# Nanobody design against a tail fiber assembly protein

The target is a tail fiber assembly protein from Enterobacteriaceae.

Target sequence: MNRYLYDAITNAFYPFASKARYLEAGSWPANGVDVDEETYEEFKNPPAGKVRAPDSEGNPSWVDIPPVPNEYLRKAALSMLSNIYQDDIEKLNRAWLAAAVNDGVNETTKKDAVLVQINARKSQYATDRAAIIAQYP

Starting nanobody, numbered sequentially along the chain: QVQLQESGGGLVQAGGSLRLSCAASGYPISYYIMAWYRQAPGKEREFVAAITITGTTYYADSVKGRFTISRDNAKNTVYLQMNSLKPEDTAVYYCAAGDVATDDGIQYWGQGTQVTVSS

Co-folded model of the target and the binder:
């Protein structure tokens, strides 16, 4: 039967089984609440939409996850989009180069076909980027 | 991930006041427990004050009634108002943060700002 100390200042659990090690290192919390293993396991596994935070008495409790500001959501979505776009364009650039180096009679036709794909991908990127900006103003 | 930068330190006469600021960047502080620690020359770093994501505050006994921690999540900034300063408050003050989604406690530290209290 394992017991834990919950420290409101660090929002963390410290096993009593390891207390001697923490005391030797000078890092055992000076104040905290003794909790049982069932409470520890409950508060290590947050329900959807919740995170652990101390209540006014220093006990573990569930609070709503704060909303993420649109600025951060927009940056994350644009970064993901940019990475996918760069990978796609690199593949198309290699295809254009292969057409340019290895084709005889049909070289211009094959290069032109890849160029159409490149231009379509650029247009799609611009559309997707505008949509993300509109979704997270 | 979050980066912390302290400001507002300096030289002040005993009995005076000083306000420290901690500007955070890279991620919203609404996800972090925010704290101030201090380290005087020849001493170990010690806890000063903390504020949770719900606004509950904690203070070291040595600063209770004189220091006030606050947070402004909209400005991504944490403050330490220090009143009735004593020479014993002389130290480098560090802003610190702990991600509430982990069990690792305080994980992020600023570079520190010097506070010197003269008699």
């Amino acid at each position: 039967m394992n017991r834990y100390l919950y420290d409101a200042i660090t929002n963390a659990f410290y096993p009593f089984a390891s207390k001697a090690r923490y005391l030797e290192a000078g890092s055992w919390p000076a104040n905290g609440v003794d909790v049982d293993e069932e409470t520890y396991e409950e508060f290590k596994n947050p329900p959807a939409g919740k995170v652990r935070a101390p209540d006014s008495e220093g006990n573990p409790s569930w609070v709503d996850i704060p909303p993420v500001p649109n600025e951060y959501l927009r940056k994350a979505a644009l970064s993901m989009l940019s990475n996918i776009y760069q990978d796609d364009i690199e593949k198309l650039n290699r295809a254009w180069l292969a057409a340019a180096v290895n084709d005889g009679v049909n070289e211009t036709t094959k290069k032109d076909a890849v160029l159409v794909q490149i231009n379509a991908r650029k247009s799609q990127y611009a559309t997707d980027r505008a949509a993300i900006i509109a979704q997270y103003p | 991930q979050v980066q912390l930068q302290e400001s507002g330190g300096g030289l002040v006469q005993a009995g005076g006041s000083l306000r420290l600021s901690c500007a955070a960047s890279g991620y919203p502080i609404s996800y972090y427990i925010m704290a101030w620690y201090r380290q005087a020359p020849g001493k170990e770093r010690e806890f000063v004050a903390a504020i949770t994501i719900t606004g509950t505050t904690y203070y070291a006994d040595s600063v209770k009634g004189r220091f006030t921690i606050s947070r402004d999540n909209a400005k991504n900034t944490v403050y330490l108002q220090m009143n009735s300063l004593k020479p014993e408050d002389t130290a480098v003050y560090y802003c610190a943060a702990g991600d509430v989604a982990t069990d690792d406690g305080i994980q992020y530290w600023g570079q520190g700002t010097q506070v010197t209290v003269s008699s």

All structures here are computed, and each outcome comes from comparing predicted interfaces, not from measurement.

## Around target Ala8 to Asn11

Does Y58R make this nanobody a weaker binder of the target?

Result: Yes, it is predicted to be weaker. Tyr58, in the binder's CDR2 loop, rests against target Ala8 and Ile9, whereas the arginine mutant cannot be placed reliably. In this background, a flexible, charged side chain may be a poor substitute for a ring covering nonpolar groups. The starting design remains the parent, meaning the best design so far, on which the next mutant is built.

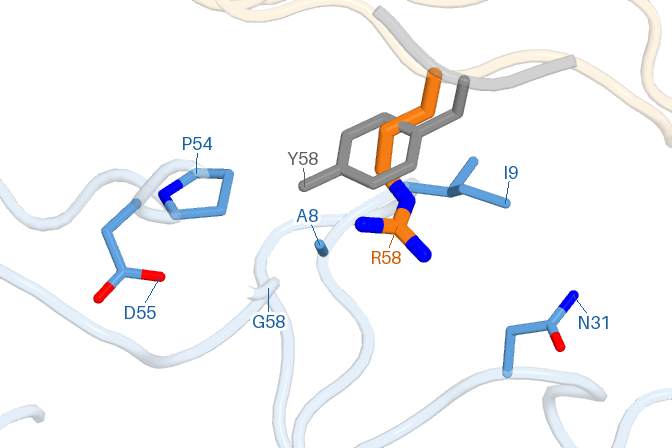
Y58R near target Ala8, Ile9, Pro54 and Asp55, with the old side chain gray, the new one orange and the target's residues blue. Each close-up shows one of several predicted models, with close polar atoms joined by dashes; a bond that most other predictions lack is treated as absent in the text.

Does I33L favour binding or disfavour it?

Result: The prediction disfavours it. Ile33 in CDR1 lies against target Asn11, and with leucine no convincing complex emerges. The two side chains share size and hydrophobicity but branch differently, which suggests that shape matters here. The parent stands.

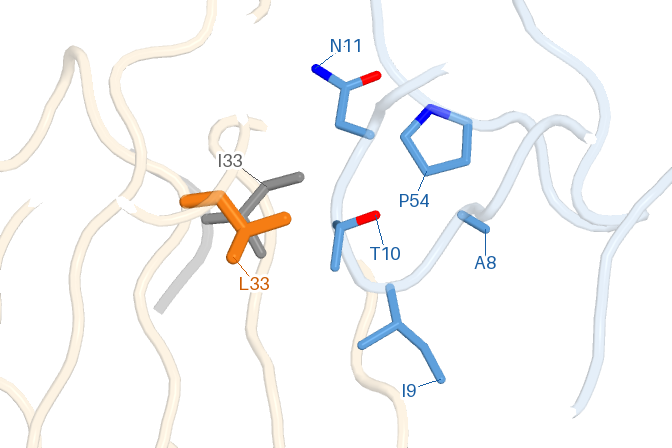
I33L beside target Ala8, Ile9, Thr10 and Asn11.

Is the I33Q mutant going to bind the target worse?

Result: No, it is expected to bind far better. Where isoleucine leans on target Asn11, Gln33 hydrogen-bonds to the backbone of target Ala8 and Ile9. Its amide probably satisfies polar groups that a hydrocarbon cannot. CDR3 gains too: binder Thr102 forms a backbone hydrogen bond to target Arg52, and binder Ile106 meets target Thr10. This mutant becomes the parent.

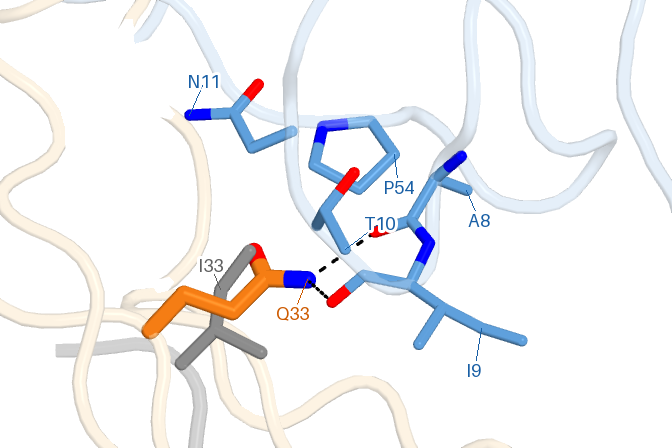
I33Q with target Ala8 through Asn11 and Pro54.

## Where CDR2 and CDR3 meet the target's strands

Does I53G + G105R weaken the binder's hold on the target?

Result: Yes, predicted binding is far weaker. In the parent, binder Ile53 sits against target Val63 and Pro66, while binder Gly105 only grazes target Thr10 and Ala12. The mutant has no dependable placement. Lost hydrophobic packing, crowding by arginine or both could be responsible, and the pair is dropped.

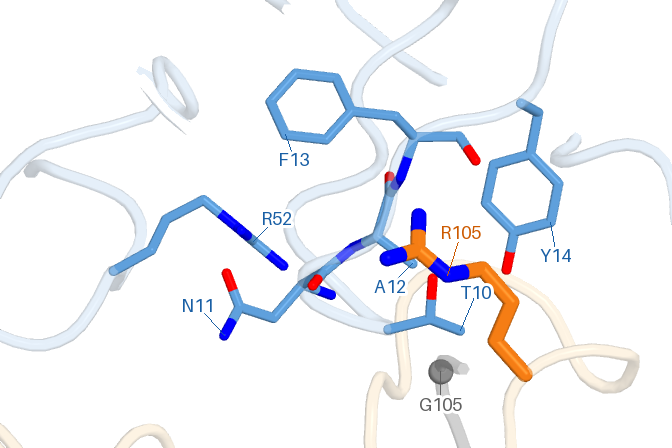
G105R, with the mutant laid onto the parent's pose, near target Thr10, Ala12, Tyr14 and Arg52.

Does G105S help binding or hinder it?

Result: It greatly hinders modelled binding. Binder Ser105 makes fuller contact with target Thr10 than glycine does, but the backbone hydrogen bond from binder Thr102 to target Arg52 disappears. Glycine allows backbone shapes that other residues resist, so even a small side chain may disturb CDR3. The parent keeps Gly105.

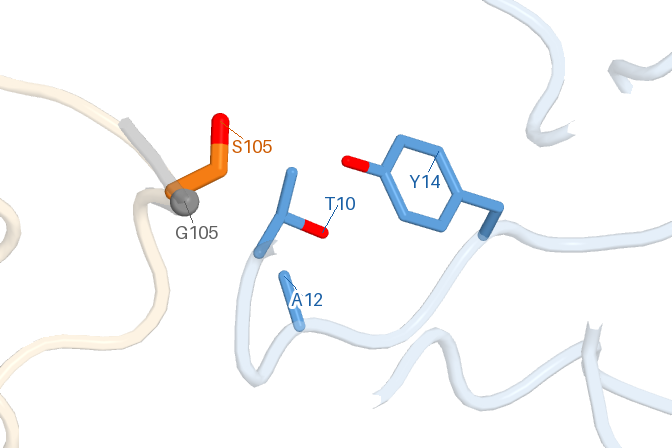
G105S beside target Thr10, Ala12 and Tyr14.

Is the T52N mutant going to bind worse?

Result: Yes, worse, according to the prediction. Binder Thr52 packs against target Pro54, which Asn52 hardly reaches. A new contact between binder Gln33 and target Ile9 does not make up the difference. The longer, polar amide seems to fit the proline ring less well than a compact side chain, and threonine stays.

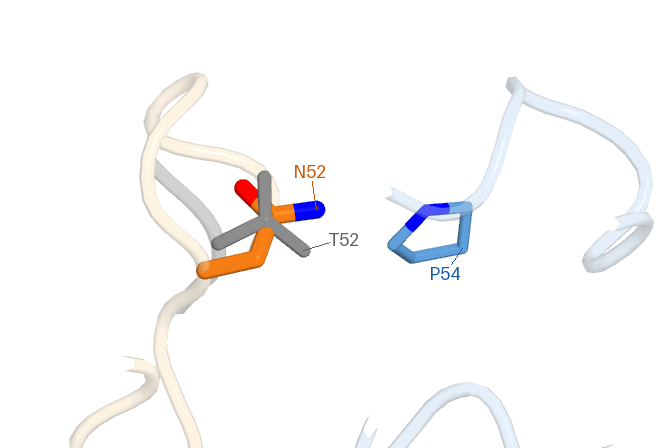
T52N next to target Pro54.

Does I53Y make the nanobody a weaker binder?

Result: Yes, it is computed to be much weaker. Binder Ile53 covers the nonpolar side chains of target Val63 and Pro66, but the tyrosine mutant finds no trustworthy docking arrangement. The site may suit a medium aliphatic group better than a long, rigid ring with a polar tip. The change is discarded.

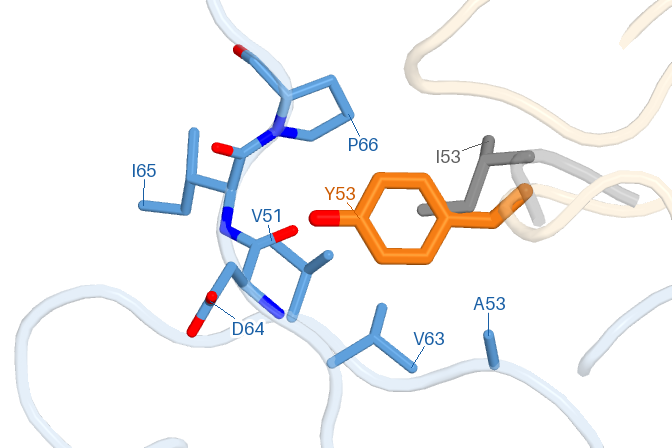
I53Y, laid onto the parent's pose, among target Val51, Ala53, Val63 and Pro66.

Does T102E favour binding or disfavour it?

Result: Neither, it seems, as predicted binding is about the same. Binder Thr102 has a backbone hydrogen bond to target Arg52, while Glu102 merely brushes that residue. No salt bridge appears, so placing opposite charges near each other does not guarantee a gain. The parent is unchanged.

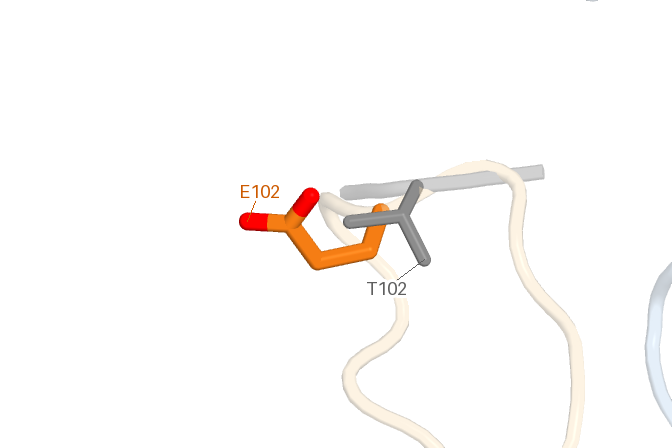
T102E, with no target residue close enough to be drawn.

Will the D103N mutant bind the target worse?

Result: No, it is predicted to bind better. Binder Asp103 forms salt bridges with target Lys44 and Arg52. Asn103 gives these up, settles against target Ala12 and Phe13, and hydrogen-bonds to the Phe13 backbone. A neutral amide can donate as well as accept hydrogen bonds and sheds water more easily than a carboxylate, which may explain the trade. D103N joins I33Q in the parent.

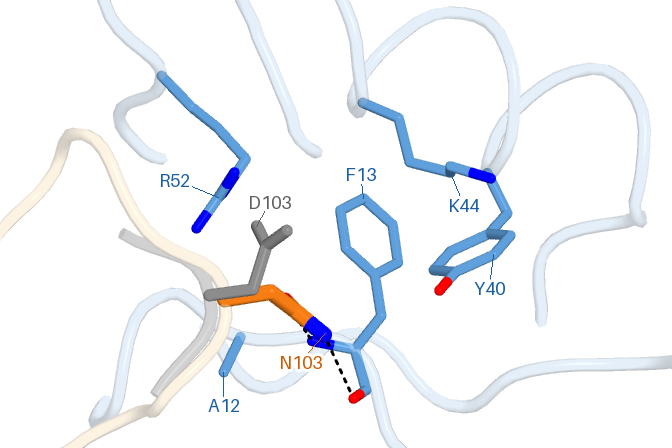
D103N among target Ala12, Phe13, Lys44 and Arg52.

## The CDR1 contacts

Does S30L make this a weaker binder?

Result: No, computed binding is essentially unchanged. Binder Ser30 skims target Pro66, Pro67 and Pro69, and Leu30 makes real contact with Pro66 and Pro69. The added hydrophobic packing apparently counts for little here, and the change is not carried forward.

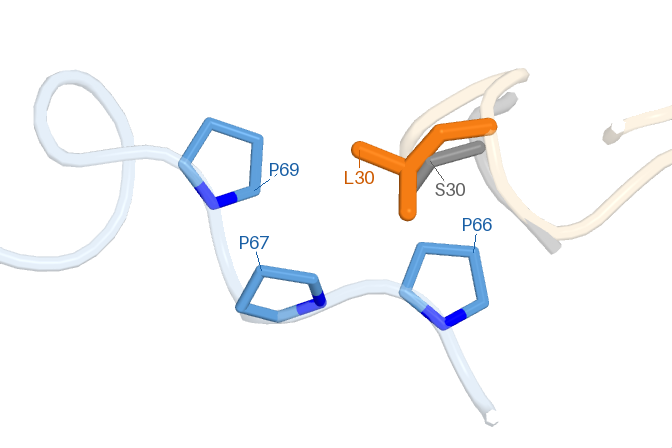
S30L beside target Pro66, Pro67 and Pro69.

Does Q33F work for binding or against it?

Result: Strongly against it, in the prediction. Binder Gln33 bonds to the backbone of target Ala8 and Ile9 and touches target Asn11. With phenylalanine, the nanobody's position becomes uncertain. The ring cannot make those hydrogen bonds and is probably too bulky as well, so glutamine remains.

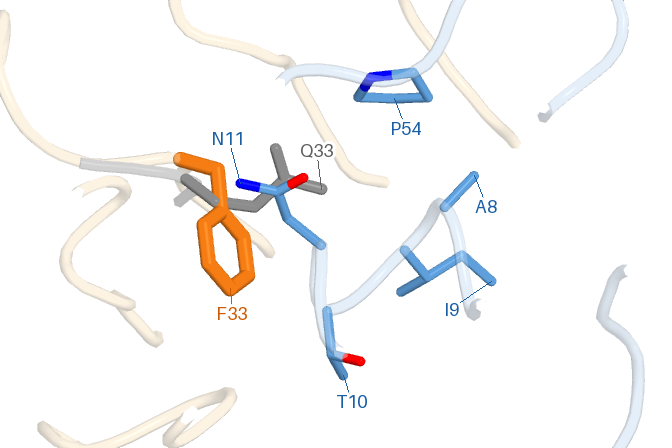
Q33F near target Ala8, Ile9, Asn11 and Pro54.

Is the S30Y mutant going to bind the target worse?

Result: No, it is expected to bind about equally. Binder Tyr30 lies along target Pro66 through Pro69, a stretch that serine only skims. However, binder Pro28 loses target Pro69, and binder Tyr31 loses both its packing and its backbone hydrogen bond with target Pro66. The gains and losses plausibly cancel, and the parent keeps Ser30.

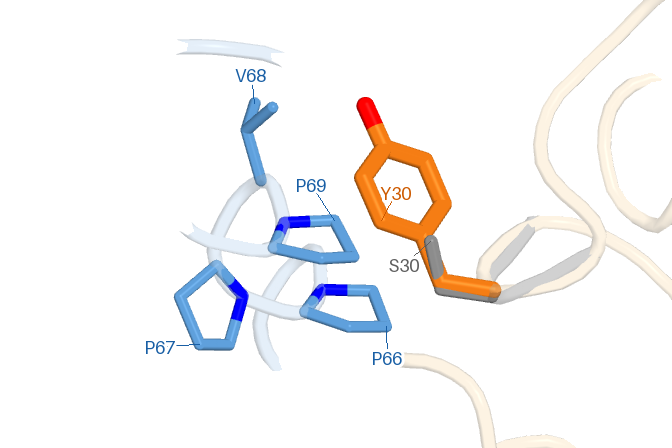
S30Y along target Pro66, Pro67, Val68 and Pro69.

Does Y31S weaken binding?

Result: Yes, modelled binding is weaker. Binder Tyr31 presses on target Ile65 and Pro66 and hydrogen-bonds to the Pro66 backbone. Ser31 scarcely reaches that proline, and binder Ile106 also parts from target Thr10. Serine retains a hydroxyl but seems to lack the reach and packing surface of the ring. Tyr31 stays.

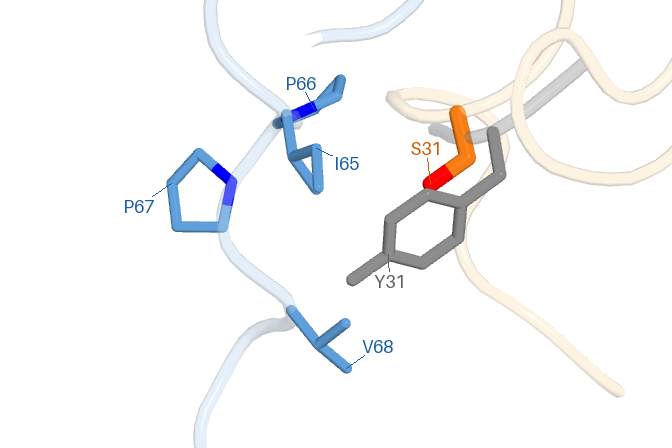
Y31S beside target Ile65 through Val68.

## Around target Pro54

Does T52S + Y58R favour binding or disfavour it?

Result: The pair is predicted to favour it. Binder Ser52 keeps threonine's contact with target Pro54. Binder Tyr58 touches target Ala8, Ile9 and Pro54, whereas Arg58 retains Ala8 and hydrogen-bonds to the backbone of target Asp55. Binder Ala50 now meets target Ile9.

Y58R alone fares worse in the starting design, so context matters. The smaller serine may give arginine room, but this parent also carries I33Q and D103N, and T52S is untested alone, so neither change can take the credit. Both enter the parent.

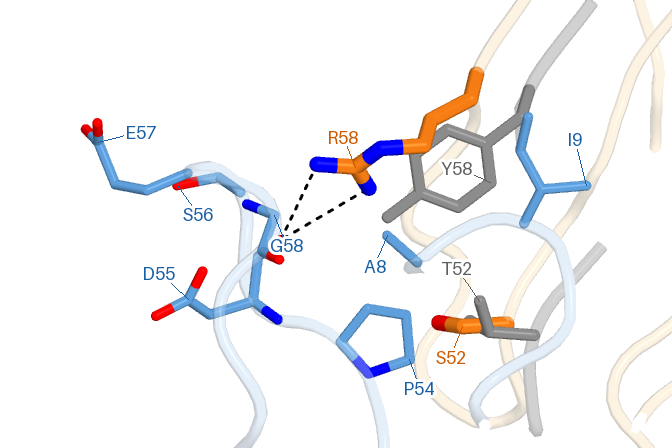
T52S + Y58R with target Ala8, Ile9, Pro54 and Asp55.

Is the T54N mutant going to bind less well?

Result: Yes, far less well, by prediction. Like threonine, binder Asn54 contacts target Val63, and it adds a hydrogen bond to the backbone of target Pro54. Binder Asn103 also gains one to target Arg52. Yet binder Gln33 stops packing against target Ile9 and Asn11, and binder Ala50 leaves Ile9. The new bonds may come with a shift that loosens a more valuable patch. The parent retains Thr54.

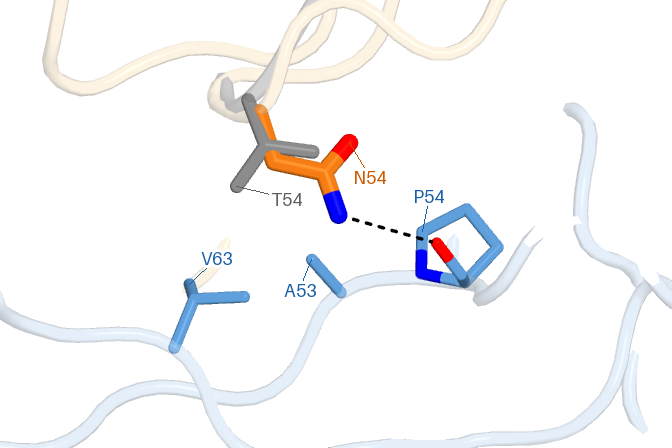
T54N near target Ala53, Pro54 and Val63.

Does S52L make the nanobody a weaker binder?

Result: Yes, it is expected to be much weaker. Binder Ser52 fits against target Pro54, while the leucine mutant yields no reliable complex. Together with T52N, this suggests room for only a small residue, whether the larger candidate is polar or hydrophobic. Serine is kept.

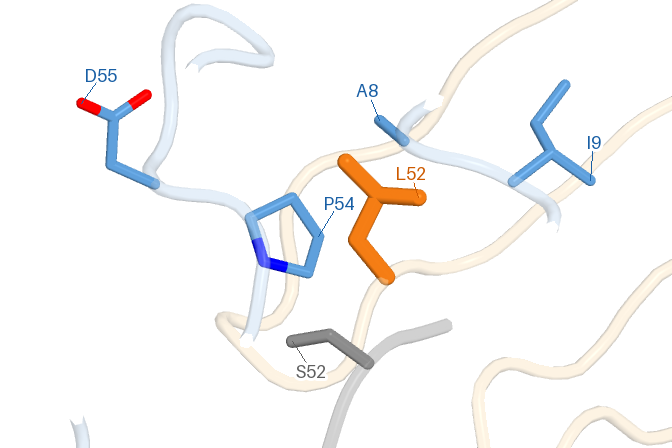
S52L among target Ala8, Ile9, Pro54 and Asp55.

## Across CDR1 and CDR3

Does Q33E favour binding or disfavour it?

Result: It heavily disfavours computed binding. Binder Glu33 still touches target Asn11 but loses glutamine's packing with target Ile9 and its hydrogen bonds to the Ala8 and Ile9 backbone. In CDR3, Asn103 gives up target Ala12 and its bond to the Phe13 backbone and engages target Arg52, which loses its bond to binder Thr102. Glutamate has nearly glutamine's shape, so the likely causes are its charge and its lack of a side-chain hydrogen-bond donor. The parent stands.

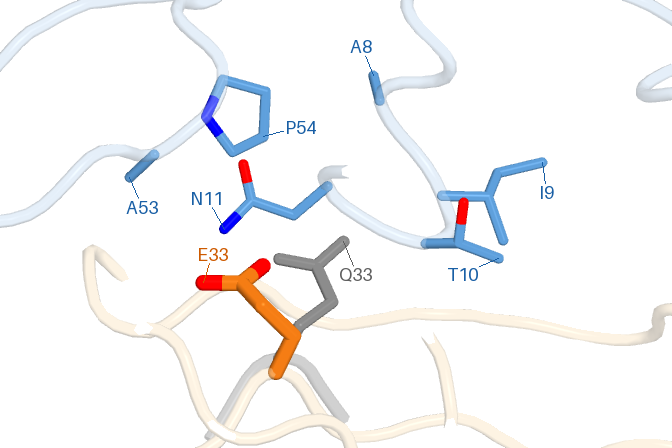
Q33E with target Ala8 through Asn11, Ala53 and Pro54.

Is the P28L + G105H mutant going to bind the target worse?

Result: Yes, it is predicted to bind far worse. In the parent, binder Pro28 rests on target Pro69 and Tyr72, and binder Gly105 lightly touches target Thr10 and Ala12. The mutant cannot be positioned with confidence. The G105S result makes histidine a suspect, although losing the rigid proline could also matter. Neither change is kept.

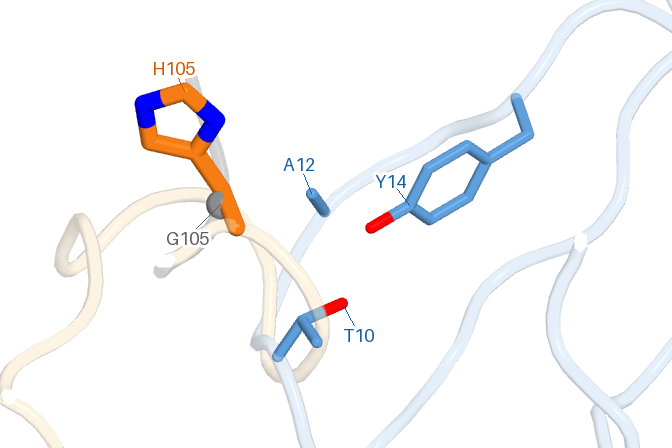
G105H, with the mutant laid onto the parent's pose, beside target Thr10, Ala12 and Tyr14.

## The whole interface

The best design carries I33Q + T52S + Y58R + D103N. It is predicted to bind far better than the starting nanobody, and its interface is modelled with confidence.

Final sequence: QVQLQESGGGLVQAGGSLRLSCAASGYPISYYQMAWYRQAPGKEREFVAAISITGTTRYADSVKGRFTISRDNAKNTVYLQMNSLKPEDTAVYYCAAGDVATNDGIQYWGQGTQVTVSS

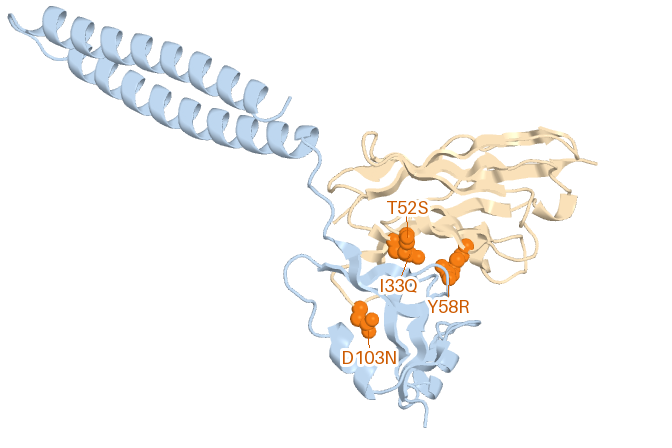
The final complex, with the target pale blue, the binder pale orange and the side chains that differ from the start as orange spheres.

The predictions favour a binder that hydrogen-bonds to this target's backbone. The clearest cases are neutral amides: Gln33 facing target Ala8 and Ile9, and Asn103 facing target Phe13. Binder Tyr31 supplies both a ring and a hydroxyl along target Ile65 to Val68. Binder Arg58 reaches the backbone of target Asp55, though its only favourable showing is alongside Ser52, Gln33 and Asn103.

Around these bonds, the models prefer a close fit: serine or threonine at binder position 52 against target Pro54, aliphatic Ile53 over target Ala53, Val63 and Pro66, compact Thr54 by target Val63, and glycine at binder position 105. Binder Pro28, Phe47, Ala50, Asn76, Val100 and Ile106 also contact the target, but no mutant isolates their contributions. Binder positions 30 and 102 tolerate the changes tried, without gain.

The predictions argue against hydrophobic or acidic residues at binder position 33, larger side chains at 52 to 54, shrinking Tyr31 to serine, and replacing Gly105. They also show that an added contact can come with losses elsewhere, so each change is best judged across the whole interface.